# Changes to a minibinder against rubrerythrin

The target is rubrerythrin from Eubacteriales, possibly a single domain of it.

Target sequence: MDYTYEWIYPNPKQLQNSINLIGKSIESEKKDSMFYQWLIDNIPVGELSSKEVNEIKGIIESIRDDELRHNQMYKNMYFQITGMKIQPEEEAFVPPSSFKDGIADAMMGELNAVKTYREIMGGLPSLYYRDQVFNILSDELRHGNLYNYIYTLVSVG

Starting binder, the first template: DDDDDMFSDDDSDELIKQAFEEGIDYLKKYYPEEAKKDIEELRKLFEKDPKKATRKLYRLIYKKSKQ

This is the structural model for those sequences.
Amino acid sequence: MDYTYEWIYPNPKQLQNSINLIGKSIESEKKDSMFYQWLIDNIPVGELSSKEVNEIKGIIESIRDDELRHNQMYKNMYFQITGMKIQPEEEAFVPPSSFKDGIADAMMGELNAVKTYREIMGGLPSLYYRDQVFNILSDELRHGNLYNYIYTLVSVG
Amino acid sequence: DDDDDMFSDDDSDELIKQAFEEGIDYLKKYYPEEAKKDIEELRKLFEKDPKKATRKLYRLIYKKSKQ
Repeated sequence: MDYTYEWIYPNPKQLQNSINLIGKSIESEKKDSMFYQWLIDNIPVGELSSKEVNEIKGIIESIRDDELRHNQMYKNMYFQITGMKIQPEEEAFVPPSSFKDGIADAMMGELNAVKTYREIMGGLPSLYYRDQVFNILSDELRHGNLYNYIYTLVSVG
Repeated sequence: DDDDDMFSDDDSDELIKQAFEEGIDYLKKYYPEEAKKDIEELRKLFEKDPKKATRKLYRLIYKKSKQ
């Protein structure tokens, strides 16, 4: 019996694609880290109450911590499967034009990551790896919603 | 070395066995003749060191996917 769902029986080309996409996620780690730190450092403190500033900071730091754990998970999967280690790329960091624009960029980036990580998941040959990627993408969806919440906090005068 | 790269201490024996058997099934599906000896060797290793066997299995799958 031949099943119609490719994610149960991914082919070797899908596996290669998944590994390539995992590698790209590892390579962006340094740029991503600088972006999170920029957001934390640029919360518009003069326009928000101290309670709002603390809440926003706590949220962004929690997201940063999740992303560090996600990057380690991808590094582990990459090494387990390939036997190779990949170094984060040195990329120039270009800051957003404003905190609000940065939050919008972060929100869209998290939601686009959900799409990319679903593609990664679909090419992995075992539930062990697929479940790890599902955990990562589910966090990305939650992060997108949290950034949207921050966006509303900084958009209301 | 192998100590840098593997399944966390939190991974249950059941999860490791499932990953191993799924990878064996993958080799049987896509490389049924050329992986026969490898499968025999991996099953023997699994009896002694399930995490090491599963690691070697997925590295083999990746290597073959590039051919």

All structures and outcomes here are computational predictions from a structural model, plausible but not measured by experiment.

## 1. Glu22Leu and Tyr30Lys

Both positions lie in the binder's first helix. Glu22 rests against target Ser126 and Leu127 and hydrogen-bonds to the Leu127 backbone, while Tyr30 covers target Pro10, Asn11 and Pro12 and bonds to the Tyr9 backbone. The mutant ranks far lower, and the model cannot place it reliably. Losing the carboxylate, the ring or both may be responsible.

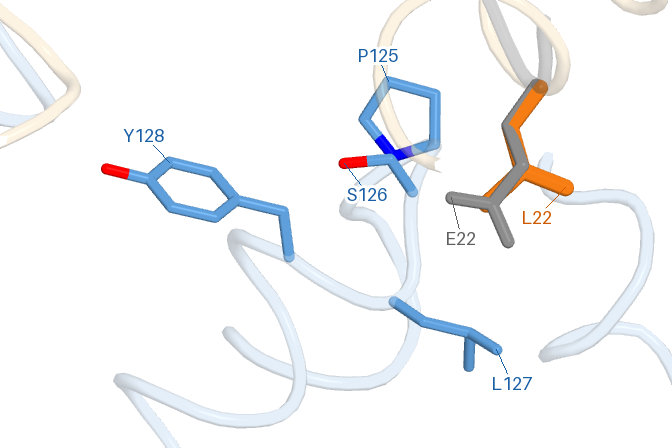
Glu22Leu overlaid on the template's pose near target Ser126 and Leu127, with the old side chain gray, the new one orange and target residues blue. Dashes in these pictures mark polar contacts in a single prediction; a bond that most other predictions lack is treated as absent in the text.

## 2. Ile61Val

Ile61, in the binder's third helix, only grazes target Leu15. Valine is predicted to be tolerated, with no gain to carry forward. It grazes Leu15 too, and binder Asp4 now meets target Phe79. The missing methyl group probably contributes little.

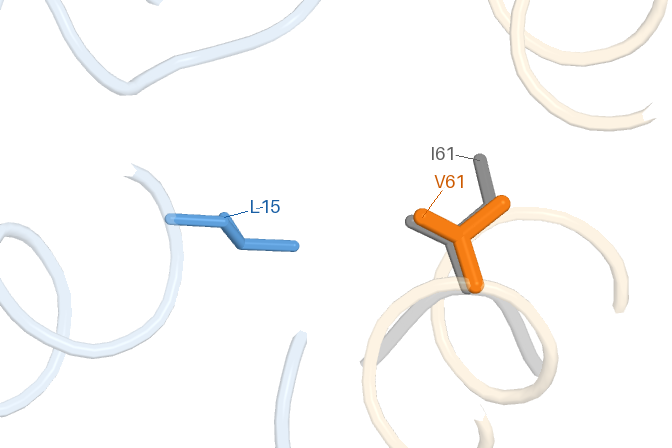
Ile61Val beside target Leu15.

## 3. Asp5Gln and Gln18Tyr

Asp5, in the binder's N-terminal loop, lies against target Phe79 and bonds through its backbone to Gln80. Gln18, in the first helix, brushes target Leu127. The pair ranks about level with the template, which stays. Tyr18 settles against Leu127, but Gln5 hardly reaches Gln80 and binder Asp11 stops packing against target Tyr128. Gains and losses may cancel.

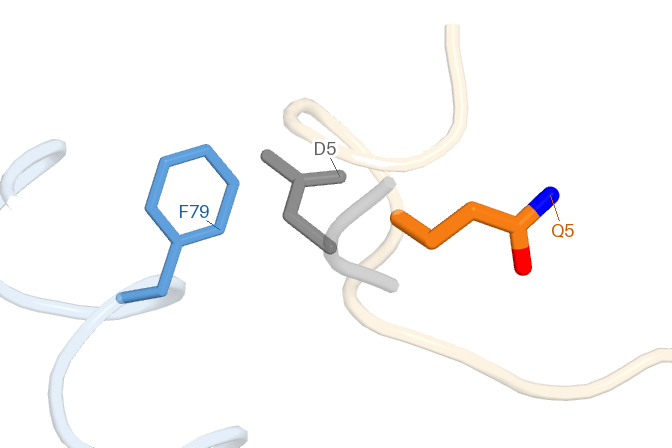
Asp5Gln near target Phe79.

## 4. Lys66Arg

Near the binder's C-terminus, Lys66 makes glancing contact with target Gln16. Predicted binding is essentially unchanged, and the template keeps lysine. Arginine retains both the positive charge and the faint contact, so the interface likely sees little difference.

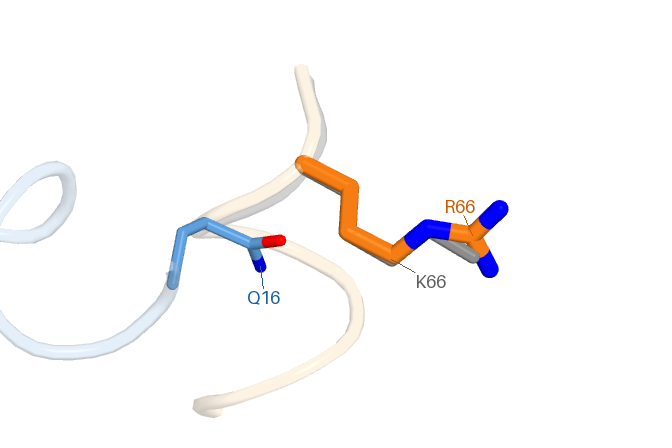
Lys66Arg beside target Gln16.

## 5. Tyr26Val

Tyr26 extends from the binder's first helix to target Pro125. The mutant is a poorer predicted binder. Valine meets target Tyr9 and Pro12 instead, binder Tyr31 and Ile61 also reach Pro12, and binder Tyr58 bonds to target Ser126. These additions apparently cannot replace a large ring lying against proline.

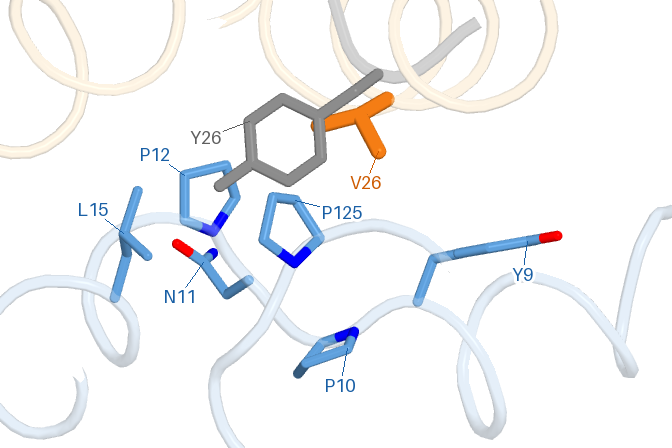
Tyr26Val among target Tyr9, Pro12 and Pro125.

## 6. Tyr30Glu

Binder Tyr30, which spans the target stretch from Tyr9 to Pro12, is now changed alone. The change is predicted to be severely damaging, and no dependable pose emerges. Glutamate offers no broad face for the prolines, and its charge is probably costly to bury against them.

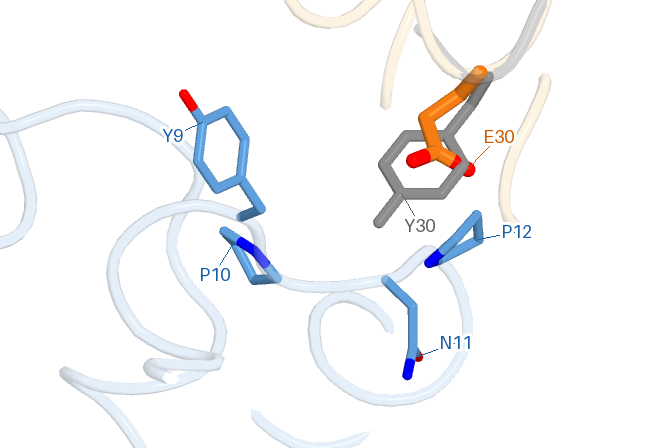
Tyr30Glu overlaid on the template's pose at target Tyr9, Pro10, Asn11 and Pro12.

## 7. Asp11Leu

Asp11, in the binder's loop, touches target Tyr128 and hydrogen-bonds to it. The mutant ranks much the same and is not adopted. Leucine keeps the packing without the bond, while binder Ala19 loses contact with Tyr128. This hydrogen bond seems dispensable.

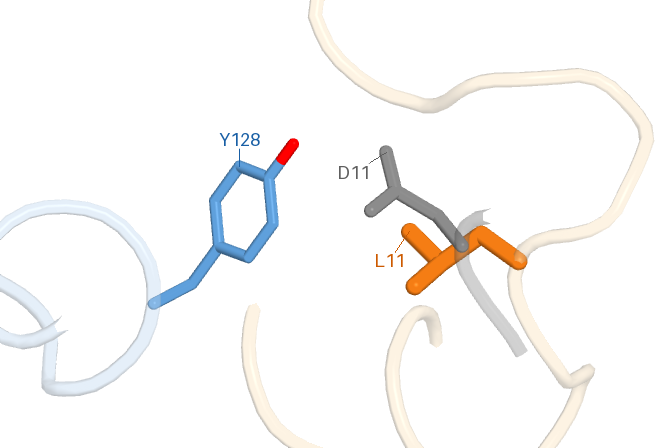
Asp11Leu beside target Tyr128.

## 8. Tyr58Arg

From the binder's third helix, Tyr58 sits against target Pro125, Ser126 and Tyr129. With arginine, the design is predicted to bind far more weakly, and its position on the target becomes uncertain. A flexible, charged side chain is likely a poor substitute for a ring on this largely nonpolar patch.

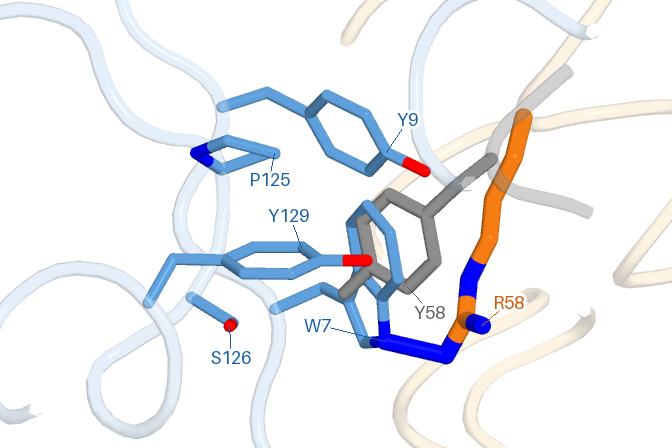
Tyr58Arg near target Pro125, Ser126 and Tyr129.

## 9. Glu22Asp and Ser65Phe

Binder Glu22 holds target Ser126 and Leu127. Binder Ser65, in the third helix, touches target Pro12 and bonds through its backbone to Gln16. Together the changes are predicted to weaken binding. Asp22 bonds to Ser126 and the Leu127 backbone but no longer packs against Leu127. Phe65 meets target Pro12 and Leu15 without the Gln16 bond. Shorter reach at 22 or added bulk at 65 could explain the decline.

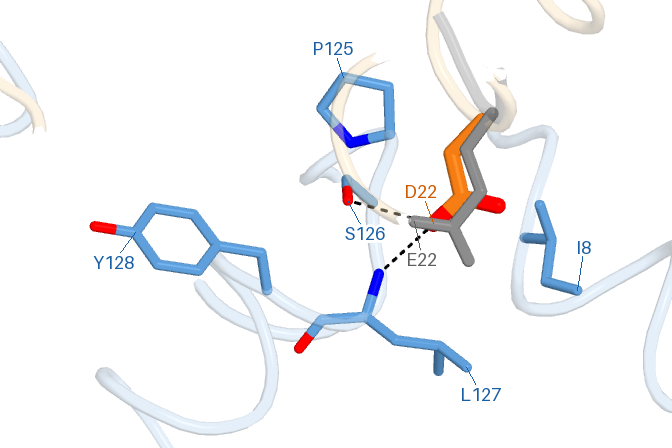
Glu22Asp beside target Ser126 and Leu127.

## 10. Gln18Trp

Binder Gln18 has only marginal contact with target Leu127. The tryptophan mutant ranks far lower, with no trustworthy pose. Tyrosine was accommodated here in mutant 3, so aromatic character alone is unlikely to be the problem. The larger indole may not fit, though no contacts are available to confirm this.

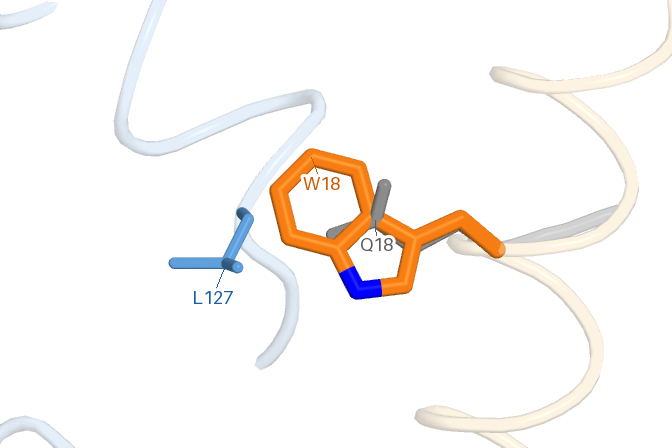
Gln18Trp overlaid on the template's pose near target Leu127.

## 11. Ser65Asp

Binder Ser65 sits close to target Pro12 and Gln16. Aspartate is predicted to be highly damaging, leaving the model without a settled complex. A likely cause is the placement of a charge beside the target's nonpolar Pro12 and Leu15.

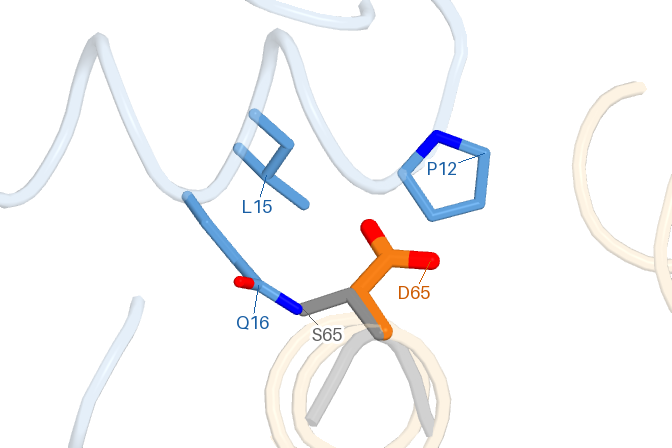
Ser65Asp overlaid on the template's pose near target Pro12, Leu15 and Gln16.

## 12. Asp5Glu and Asp13Pro

Binder Asp5 contacts target Phe79 and Gln80, whereas Asp13, near the start of the first helix, has no lasting target contact. The pair is predicted to be advantageous and becomes the template.

Glu5 keeps the backbone bond to Gln80 but leaves Phe79, and Pro13 makes no steady contact. Binder Met6 now lies against target Tyr128, while binder Asp11 and Ala19 no longer do. Proline often suits a helix's first turn and may help position the preceding loop, but neither change is tested alone.

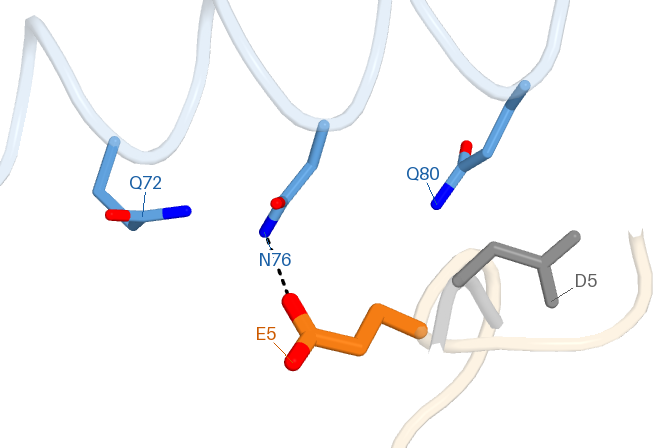
Asp5Glu near target Gln72, Asn76 and Gln80, with the binders superposed.

## 13. Glu22Leu and Lys29Tyr

In the new template, binder Glu22 bonds to target Ser126 as well as the Leu127 backbone, and binder Lys29 touches target Tyr5. This mutant is a much poorer predicted binder and lacks a reliable pose. Leucine cannot form those side-chain bonds, which makes it a plausible cause. However, here and in mutant 1 it comes with another change.

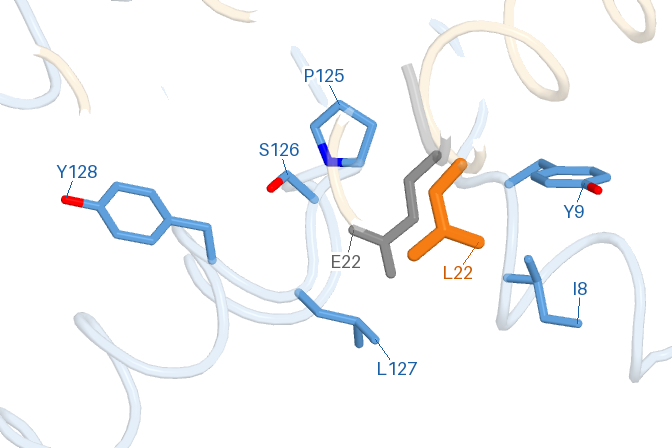
Glu22Leu near target Ser126 and Leu127.

## 14. Tyr26Leu and Ser65Ala

Binder Tyr26 now lies against target Tyr9 and Pro125 and bonds to the Pro10 backbone. Binder Ser65 touches target Pro12 and bonds to Gln16. The mutant ranks far below the template.

Leu26 retains only Pro125, and Ala65 keeps Pro12 but bonds to Gln16 only through its backbone. Among other shifts, binder Met6 and Leu15 leave target Tyr128. Either lost hydroxyl could matter, and mutant 5 also points to a need for tyrosine's size or hydroxyl at 26.

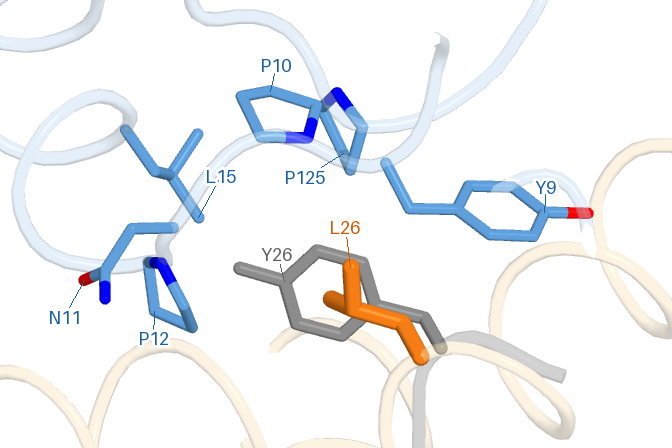
Tyr26Leu among target Tyr9, Pro10 and Pro125.

## 15. Leu15Glu

The binder's Leu15, in its first helix, rests on target Tyr128. Glutamate is predicted to weaken binding. It makes no stable target contact, binder Asp11 and Ala19 replace Met6 against Tyr128, and binder Glu22 loses its bond to target Ser126. A nonpolar side chain probably suits the Tyr128 ring better.

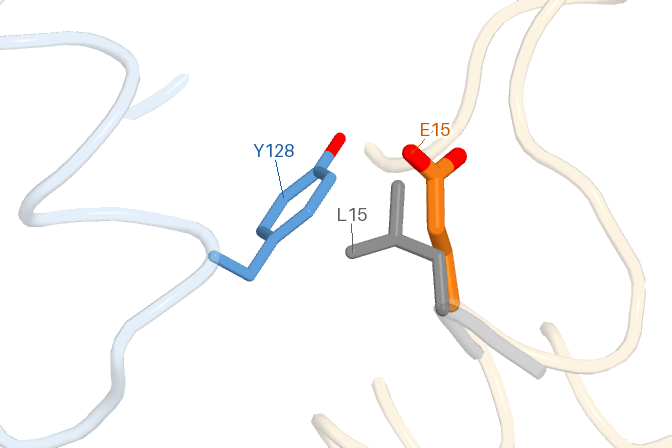
Leu15Glu beside target Tyr128.

## 16. Tyr30Glu

The change from mutant 6 is repeated on the current template, where binder Tyr30 covers target Tyr9 through Pro12 and bonds to the Tyr9 backbone. The mutant is again predicted to bind far more weakly. Glu30 touches only Pro12, and binder Asp25, Tyr26 and Glu22 lose interactions with target Tyr9, Pro10 and Ser126, respectively. The ring appears to steady its neighbors as well as supply its own contacts.

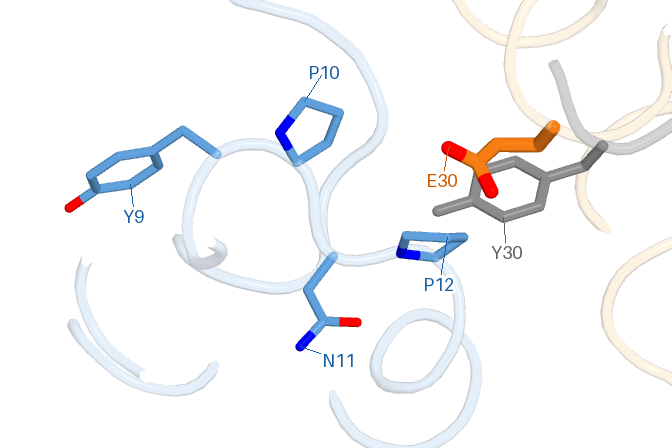
Tyr30Glu at target Tyr9, Pro10, Asn11 and Pro12.

## 17. Glu5Ser and Tyr30Trp

Binder Glu5 bonds through its backbone to target Gln80, and binder Tyr30 lies along target Tyr9 through Pro12. The pair is predicted to be tolerated, and the template stands. Trp30 covers Pro10, Asn11 and Pro12 and bonds to the Tyr9 and Pro10 backbones. Ser5 scarcely touches Gln80, but the backbone of binder Met6 takes up a bond to it. Position 30 seems to accept another aromatic ring that can donate a hydrogen bond.

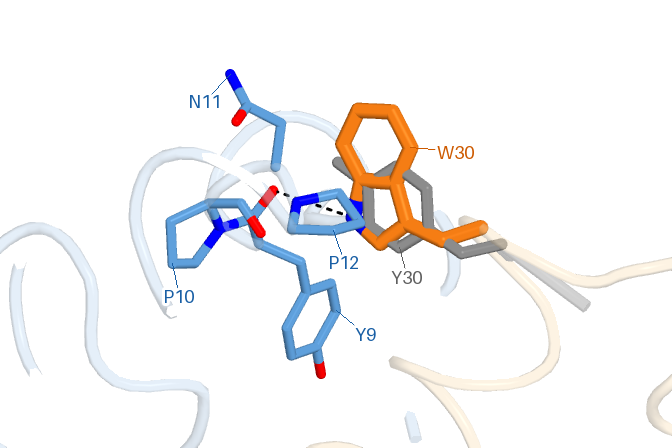
Tyr30Trp at target Tyr9, Pro10, Asn11 and Pro12.

## 18. Arg59Met and Lys66Arg

Arg59, in the binder's third helix, bonds to the backbones of target Phe79 and Gln80 and touches Gly83. Binder Lys66 skims target Gln16. The mutant ranks lower.

Met59 meets target Thr82 and Gly83 without hydrogen bonding, Arg66 still skims Gln16, and binder Met6 leaves target Tyr128 and Tyr129. Since Lys66Arg was neutral on the earlier template, Arg59Met is the likelier cause. Arginine is well suited to the exposed carbonyls at the end of a target helix.

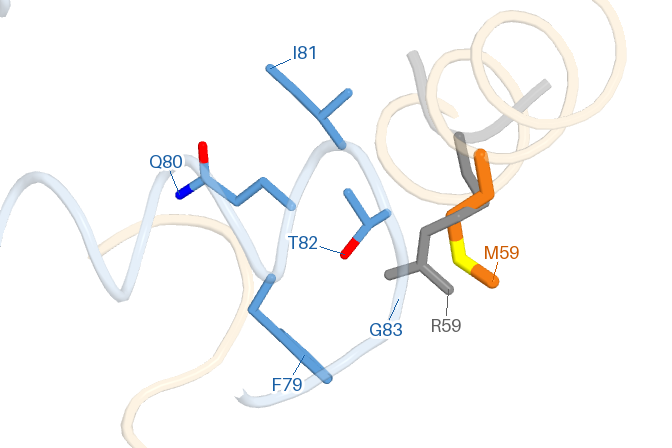
Arg59Met near target Phe79, Gln80, Thr82 and Gly83.

## 19. Asp3Tyr

Asp3, near the tip of the binder's acidic N-terminal loop, has no persistent contact with the target. The mutant is predicted to bind far more tightly and becomes the template.

Tyr3 lies against target Lys75, Phe79 and Lys85 and bonds to the Ile86 backbone. The backbones of binder Asp2 and Asp4 gain bonds to target Gln72 and Asn76, respectively. The ring probably nestles against phenylalanine and the lysines' hydrocarbon stems, anchoring a loose segment so that its neighbors can engage.

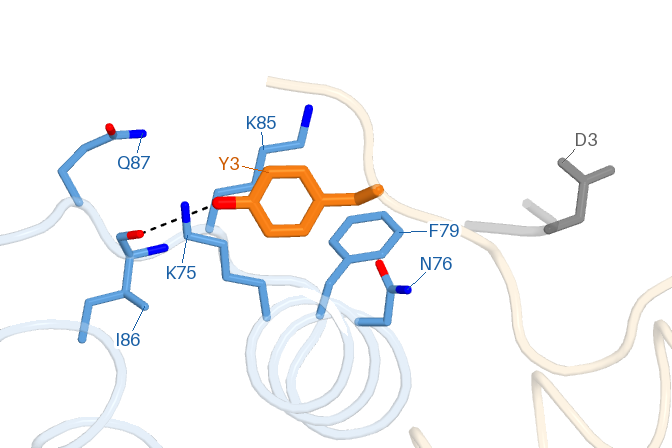
Asp3Tyr among target Lys75, Phe79, Lys85 and Ile86, with the binders superposed.

## The resulting design

Mutant 19 is the best design overall, carrying Asp3Tyr, Asp5Glu and Asp13Pro. It ranks far above the starting binder, and its interface is predicted with confidence.

Final sequence: DDYDEMFSDDDSPELIKQAFEEGIDYLKKYYPEEAKKDIEELRKLFEKDPKKATRKLYRLIYKKSKQ

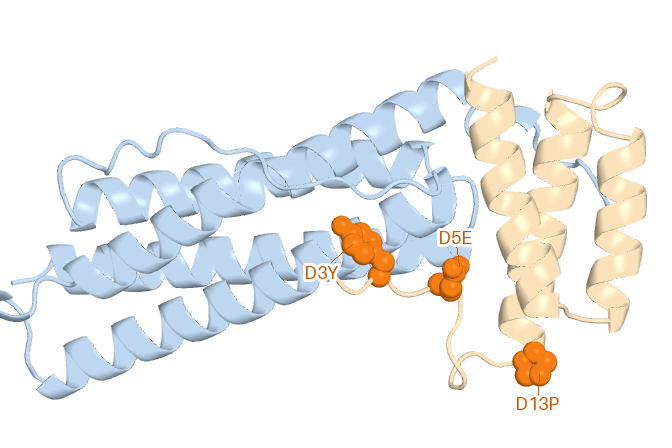
The final complex, with the target pale blue, the binder pale orange and side chains that differ from the start as orange spheres.

## What this target wants from a binder

The predictions favor aromatic rings at several binder positions. Tyr3 fits between target Lys75, Phe79 and Lys85, Tyr26 links Pro10 and Pro125, Tyr30 or possibly Trp30 covers Pro10 through Pro12, and Tyr58 lies on Pro125 and Ser126. Binder Tyr62, against target Ile19, Ile81, Thr82 and Met84, is never varied. Target Tyr128 appears to prefer nonpolar company, supplied by binder Leu15 and the untested Met6 and Phe7.

Polar groups are favored where they have partners: binder Glu22 at target Ser126 and Leu127, Arg59 at the Phe79 and Gln80 backbones, and a small Ser65 at Gln16. The evidence for 22 and 59 comes only from paired changes, as does the predicted benefit of Glu5 with Pro13. Binder positions 11, 61 and 66 tolerate the replacements tried.

The predictions argue against charged side chains at binder positions 15, 30, 58 and 65, smaller aliphatic ones at 26, and tryptophan at 18.